The binder, a nanobody, covered a largely helical surface of a DUF7693 domain-containing protein from Pseudomonas, along with a neighbouring loop and strand edge. Nothing here rests on binding measurements: every structure and outcome was computed.

Target sequence: MSQPLTAREVCQRLRDAALGVVTLRRIGEPTETGHVSVEIGGWRLVLDFEDQRLHQCEHCQCQTGREGSLADWQNYGTDPVSLLSTWELAQIERLLIES

Starting nanobody: QVQLVESGGGLVQAGGSLRLACIASGRTDSAYMMAWFRQAPGKEREFVAAIPWENDGIYYGESVKGRFTISRDNAKNTVYLQMNRLKPEDTAVYFCAAIQIRKTAGGGVKLTFFWGQGTQVTVSS

The two are predicted to dock like this:
Amino acid sequence: MSQPLTAREVCQRLRDAALGVVTLRRIGEPTETGHVSVEIGGWRLVLDFEDQRLHQCEHCQCQTGREGSLADWQNYGTDPVSLLSTWELAQIERLLIES
Amino acid sequence: QVQLVESGGGLVQAGGSLRLACIASGRTDSAYMMAWFRQAPGKEREFVAAIPWENDGIYYGESVKGRFTISRDNAKNTVYLQMNRLKPEDTAVYFCAAIQIRKTAGGGVKLTFFWGQGTQVTVSS
């Protein structure tokens, strides 16, 4: 039984985008909740991106089907976006704006 | 292609200062975010500082904040890194980077980095 994705694993995938290792693209069907769905290097993320600011990652699924959700991460006092440096966060926001 | 050449590295005693320069040539009419990264032997390349070409804010890595200052002279196509109160842990090869957002064939976007060859900084205790 595969384990859920940790906040640190998801943060690392976001860092990979910030460092130009992987591509970010908009997934063609927006969610009904108004969140932005993206693919980052084959991983699927649902992001709370509003007013050109990335606030949270609500959900993530990796290529092998492991998943993580904000509710689960917050039970451990963390979340993927809070683990990013301010520079890394700014790069992700630039990519989201241009996507 | 933009071409980047770093200079100003060398050997300095702890507590000393150095000023690095990065001269851009080639396609210098493109708007790039300019940045400094560093790499110590056996470690991954670490972000040091960035100066955006279009938006707000200069960025610093946490380990250099308050000691290093990035600046730009557009007339000379040169970016500087003033490094003060140097510590032995600042020893690394310092790389200048130009960073551009590019669209991919698959409809995504990616940050593309253009790197200089690097300049060695060695801080002795």

Numbering is sequential along each chain and follows no antibody scheme. The site comprised the target's helical stretches A17–L19 and T86–E98, loop G20–T23, strand L24–R26 and terminal S99. Each trial made swaps in the template, the best design so far. Swapped residues are always the binder's, and the residues they touched are the target's.

## Trial 1

I99->L, G106->Y, G108->V and V109->I all fell in CDR3. I99 had grazed W87 and R94, G106 grazed R25, and G108 grazed T23–R25. V109 paired backbones with L24 and packed against L24, L95, E98 and S99. The modelled interface deteriorated sharply, leaving no reliable pose. The added bulk may have crowded the strand edge.

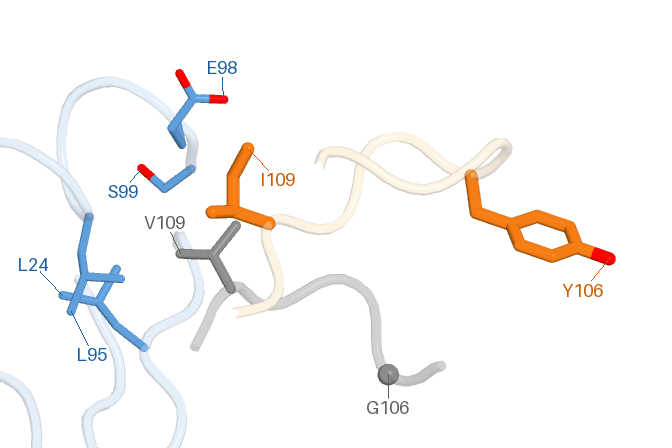
V109->I and G106->Y overlaid on the template's pose near L24, L95, E98 and S99, with old side chains gray, new ones orange and target residues blue. Dashes in these pictures mark polar contacts in a single prediction; the text counts only contacts that most of the models share.

## Trial 2

G107->H gave a side chain to a CDR3 glycine that had brushed R25. The modelled interface deteriorated badly, and its placement became uncertain. So slight an original contact did not explain this.

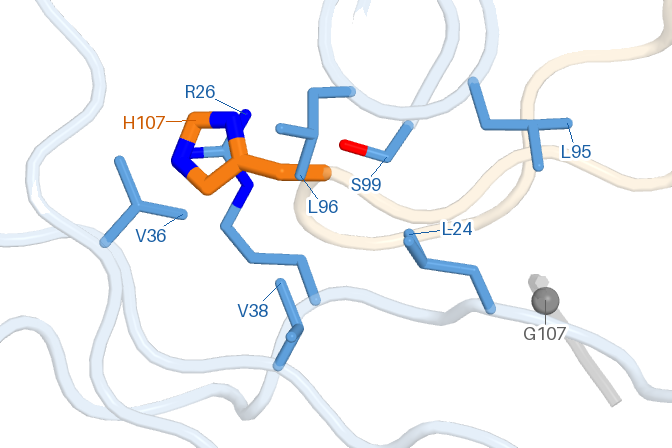
G107->H overlaid on the template's pose near L24, R26 and L95.

## Trial 3

M33->T (CDR1), N55->Y (CDR2), V109->K and L111->K (CDR3) came together. M33 had rested on Q91 and R94, N55 had no steady partner, V109 lay between L24 and L95, and L111 packed against A18, Q91 and L95. A large deterioration followed, with no dependable model of the interface. Burying lysines among hydrophobic residues was plausibly costly.

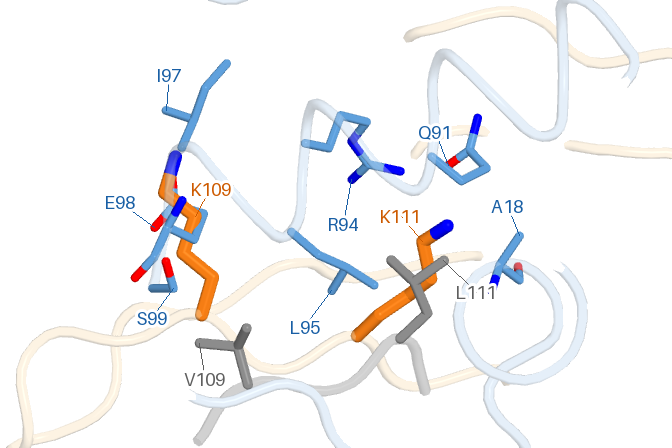
V109->K and L111->K overlaid on the template's pose near A18, Q91, L95 and E98.

## Trial 4

The swaps were A50->G in CDR2 and K103->Y, G107->T and L111->Y in CDR3. A50 had skimmed W87, K103 hydrogen-bonded to the E98 backbone, G107 brushed R25, and L111 sat against A18, Q91 and L95. The modelled interface deteriorated greatly. Without a trustworthy pose, no single cause could be identified.

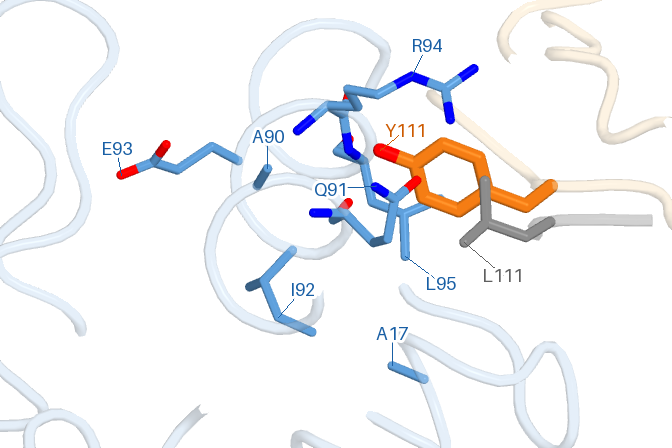
L111->Y overlaid on the template's pose near A17, Q91 and L95.

## Trial 5

I101->K, T104->A, V109->P and F113->I altered CDR3. I101 had packed on R94 and E98, T104 on T23 and F113 on L19, while V109 paired with L24. The modelled interface deteriorated steeply and had no settled pose. Proline lacks a backbone NH, so it may have broken the strand pairing.

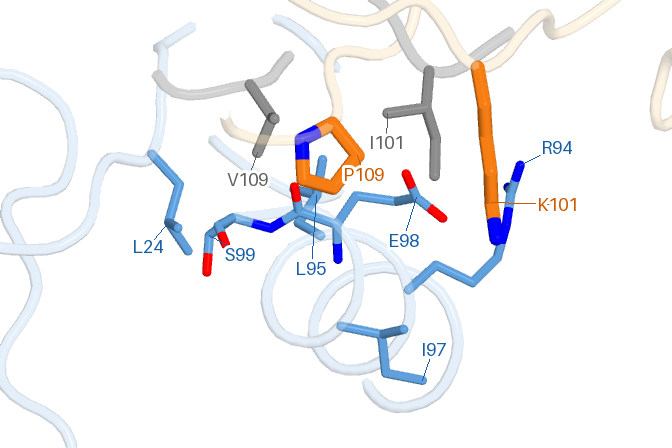
V109->P and I101->K overlaid on the template's pose near L24, R94 and E98.

## Trial 6

A50->Q, T104->V, V109->K and L111->P replaced residues touching W87 (lightly), T23, the L24 strand and the A18/Q91/L95 patch, respectively. The modelled interface deteriorated heavily. The nanobody adopted a different pose: Q50 hydrogen-bonded to W87 and Q91, V104 had no steady contact, K109 moved to L19–V21 and bonded to the G20 backbone, and P111 met L19. The new bonds apparently could not replace CDR3's former grip.

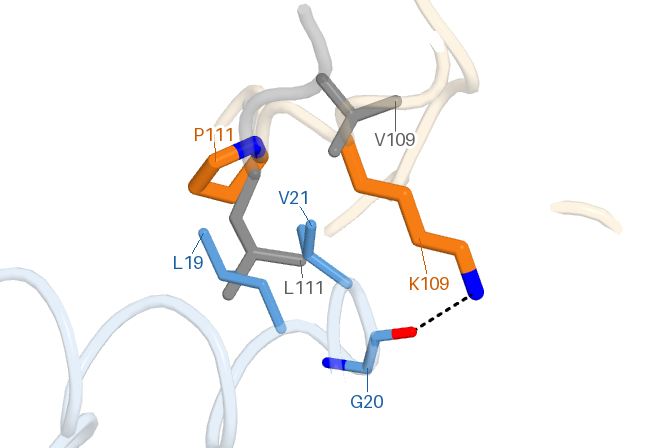
V109->K and L111->P, with the old binder overlaid on the new pose, near L19, G20 and V21.

## Trial 7

Y59->R replaced a CDR2 ring that lay across T86, W87 and A90. The modelled interface deteriorated severely, giving no credible pose. This template may have depended on that flat packing surface.

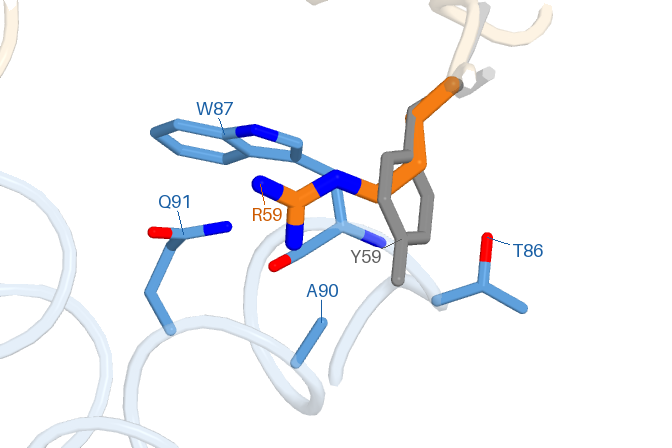
Y59->R overlaid on the template's pose near T86, W87 and A90.

## Trial 8

T104->N exchanged a CDR3 residue packed on T23. Here the modelled interface deteriorated by a wide margin, and the pose was unresolved. Asparagine lacks threonine's branching and methyl group, but one modest contact hardly explained the size of the effect.

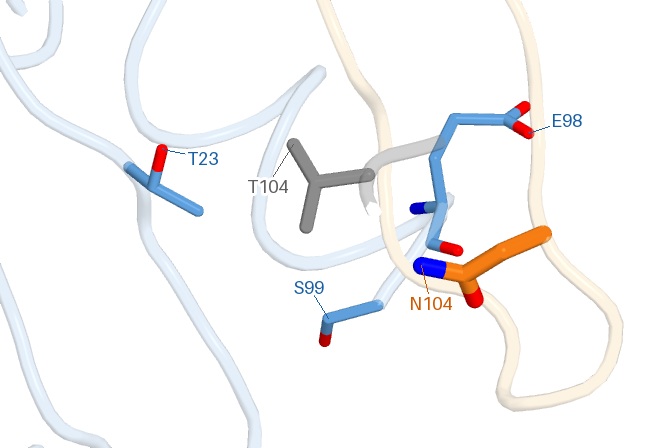
T104->N overlaid on the template's pose near T23, E98 and S99.

## Trial 9

W53->L shrank a CDR2 residue that had only grazed R94. The modelled interface improved greatly, and this variant became the template. L53 made no steady target contact. Elsewhere in the binder, Y32 gained packing on R94, framework F37 on L19 and A50 on W87, while M33 left Q91 and R94. Removing the bulky indole probably let the nanobody settle more closely.

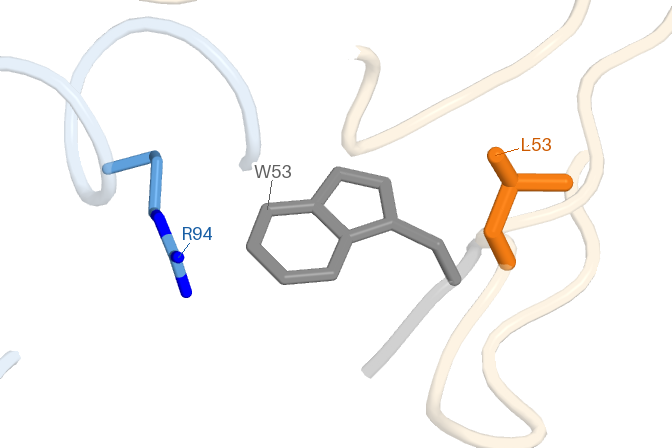
W53->L beside the target's R94.

## Trial 10

I101->M placed a flexible chain where isoleucine had packed on R94 and E98. The modelled interface was essentially unchanged, so the template stayed. M101 kept both partners and reached L95, suggesting that either hydrophobic shape could cover this part of the helix.

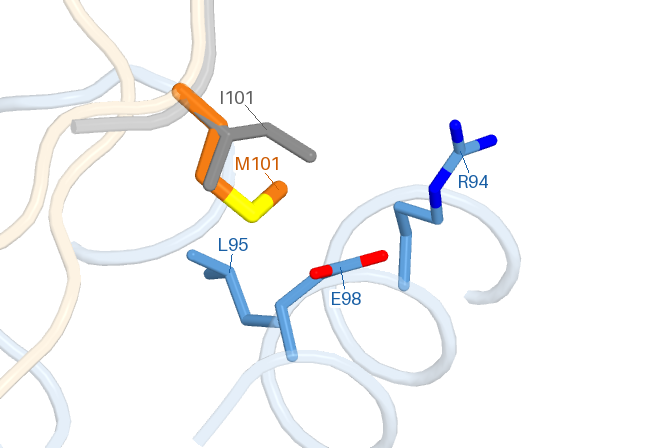
I101->M beside R94, L95 and E98.

## Trial 11

Y32->F (CDR1), Y59->F, I101->F and F113->L were combined. Y32 had hydrogen-bonded to Q91 and packed on R94. Y59 covered T86, W87 and A90, I101 met R94 and E98, and F113 lay against L19, G20 and W87. The modelled interface deteriorated. F59 kept its contacts and F101 added L95, but F32 retained only R94 and L113 merely brushed L19 and G20. The binder's K110 gained packing on G20, and V109 lost it on L24. The missing Q91 bond and thinner packing were plausible causes, though neither was isolated.

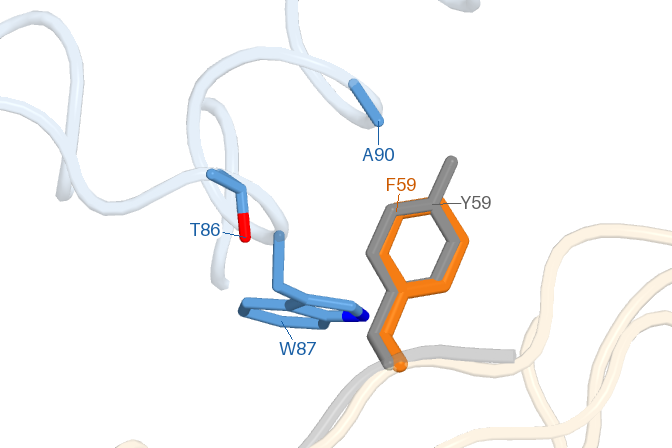
Y59->F beside T86, W87 and A90.

## Trial 12

Y59->G, I99->V, G108->R and V109->I changed the ring over T86, W87 and A90, light contacts with W87 and T23–R25, and the residue paired with L24, respectively. The modelled interface deteriorated drastically, with no convincing pose. Stripping the side chain from position 59, bringing arginine near R25 or crowding position 109 could each have contributed.

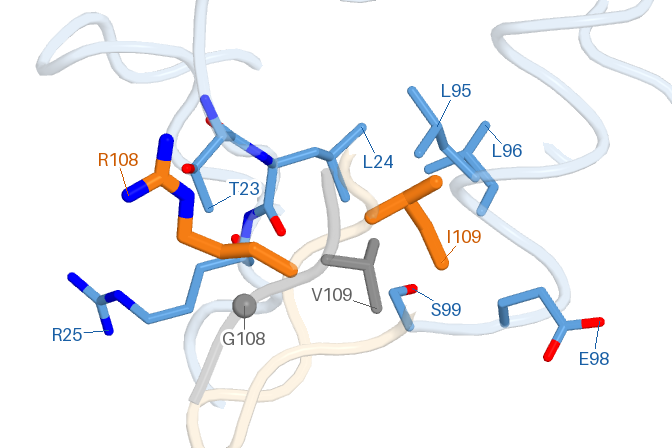
V109->I and G108->R overlaid on the template's pose near L24, R25 and L95.

## Trial 13

This trial made Y32->D, I101->L, T104->V and G107->F. Y32 had engaged Q91 and R94, I101 packed on R94 and E98, T104 on T23, and G107 grazed R25. The modelled interface held about level, and the template was retained. D32 formed a salt bridge with R94 and L101 added L95. V104 and F107 only skimmed T23 and R25, respectively, and the binder's M33 lost W87. Gains and losses may have cancelled.

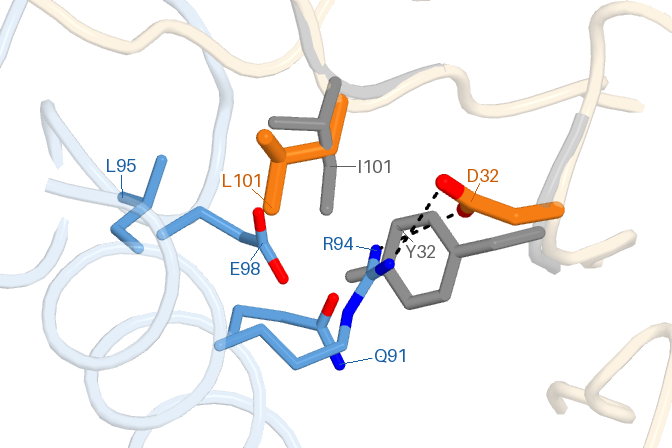
I101->L and Y32->D beside Q91, R94, L95 and E98.

## Trial 14

M33->Q accompanied G107->H, G108->E and L111->F. M33 had packed on W87, G107 grazed R25, G108 grazed T23–R25, and L111 covered A18, Q91 and L95. The modelled interface improved, and all four swaps entered the template.

Q33 hydrogen-bonded to W87 and Q91. H107 packed on R26 and hydrogen-bonded to it, including backbone to backbone. E108 packed on T23 and R25, and F111 kept leucine's partners. The binder's P52 gained R94 and K103 formed a salt bridge with E98, while Y32, T104 and F113 lost packing on R94, T23 and W87, respectively. Longer strand pairing and better polar matching probably helped, though credit could not be divided. G107->H had been damaging alone in trial 2, so its effect evidently depended on context.

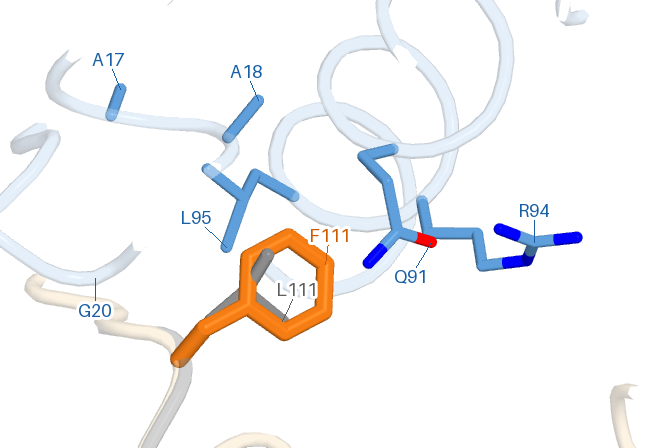
L111->F beside A18, Q91 and L95.

## Trial 15

F113->D put a carboxylate in place of the ring on L19 and G20. The modelled interface deteriorated sharply, and no pose was well supported. A small, charged side chain probably could not cover this nonpolar patch.

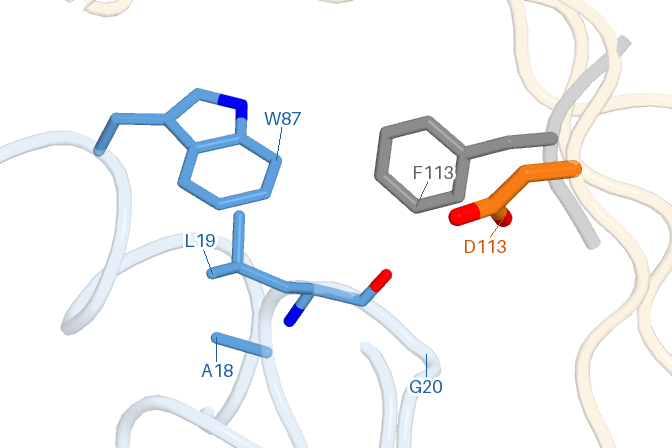
F113->D overlaid on the template's pose near L19, G20 and W87.

## Trial 16

Y59->R again replaced the ring on T86, W87 and A90, now in the current template. The modelled interface changed little, and the swap was not kept. R59 packed on T86 and W87 without A90, and the binder's P52 lost R94. Contacts acquired since trial 7 may have made the tyrosine less essential.

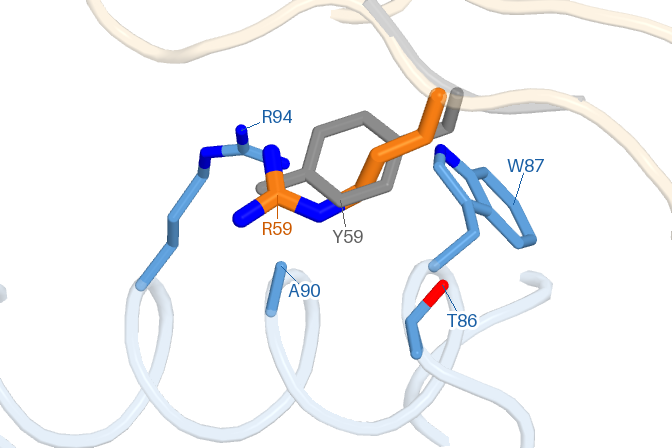
Y59->R beside T86, W87 and A90.

## Trial 17

F111->Y added a hydroxyl to the ring against A18, Q91 and L95. There was no real change in the modelled interface, and the template stood. Y111 kept that packing and hydrogen-bonded to Q91, including its backbone, while the binder's P52 lost R94. The bonds may only have repaid the cost of burying a polar group.

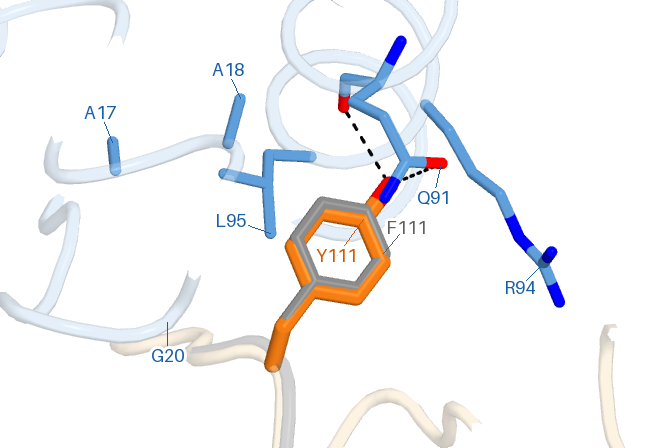
F111->Y beside A18, Q91 and L95.

## Trial 18

Y59->W, E108->L, V109->D and F111->L were made together. Y59 had covered T86, W87 and A90, E108 met T23 and R25, V109 lay among L24, L95, E98 and S99, and F111 covered A18, Q91 and L95. The modelled interface deteriorated markedly, without a reliable pose. Aspartate among leucines and beside E98 was a likely contributor.

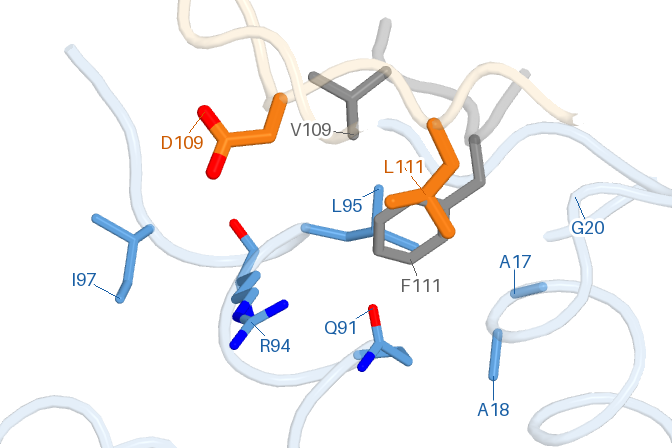
F111->L and V109->D overlaid on the template's pose near A18, Q91 and L95.

## The resulting design

The best design came from trial 14 and carried M33->Q, W53->L, G107->H, G108->E and L111->F. Its modelled interface was confidently placed and greatly improved over the start.

Final nanobody: QVQLVESGGGLVQAGGSLRLACIASGRTDSAYQMAWFRQAPGKEREFVAAIPLENDGIYYGESVKGRFTISRDNAKNTVYLQMNRLKPEDTAVYFCAAIQIRKTAGHEVKFTFFWGQGTQVTVSS

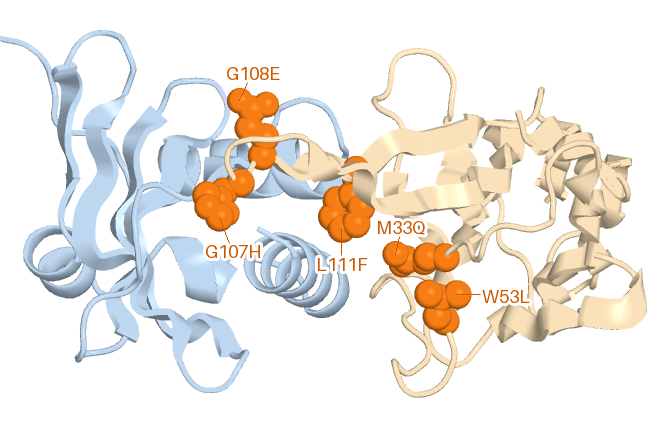
The whole final complex, with the target pale blue, the binder pale orange and side chains that differ from the start as orange spheres.

## What the target wants

The predictions favored a CDR3 paired with the target's strand, H107 against R26 and V109 against L24. Every trial replacing V109 deteriorated greatly, although all included other swaps. The patch at A18, Q91 and L95 suited leucine or an aromatic at binder position 111, and L19 and G20 suited phenylalanine at 113. Position 101 accepted isoleucine or methionine against R94, L95 and E98.

The target's W87 was best surrounded by the binder's F37, F47, A50 and Y59, with Q33 hydrogen-bonding to it and to Q91. Complementary charges lined the helix, binder D56 meeting R94 and K103 meeting E98.

The predictions argued against tryptophan at 53, aspartate at 113 and, less directly, charge or proline at 109 and 111. Extra contacts alone did not ensure improvement, and swaps at 59 and 107 had to be judged in the design that carried them.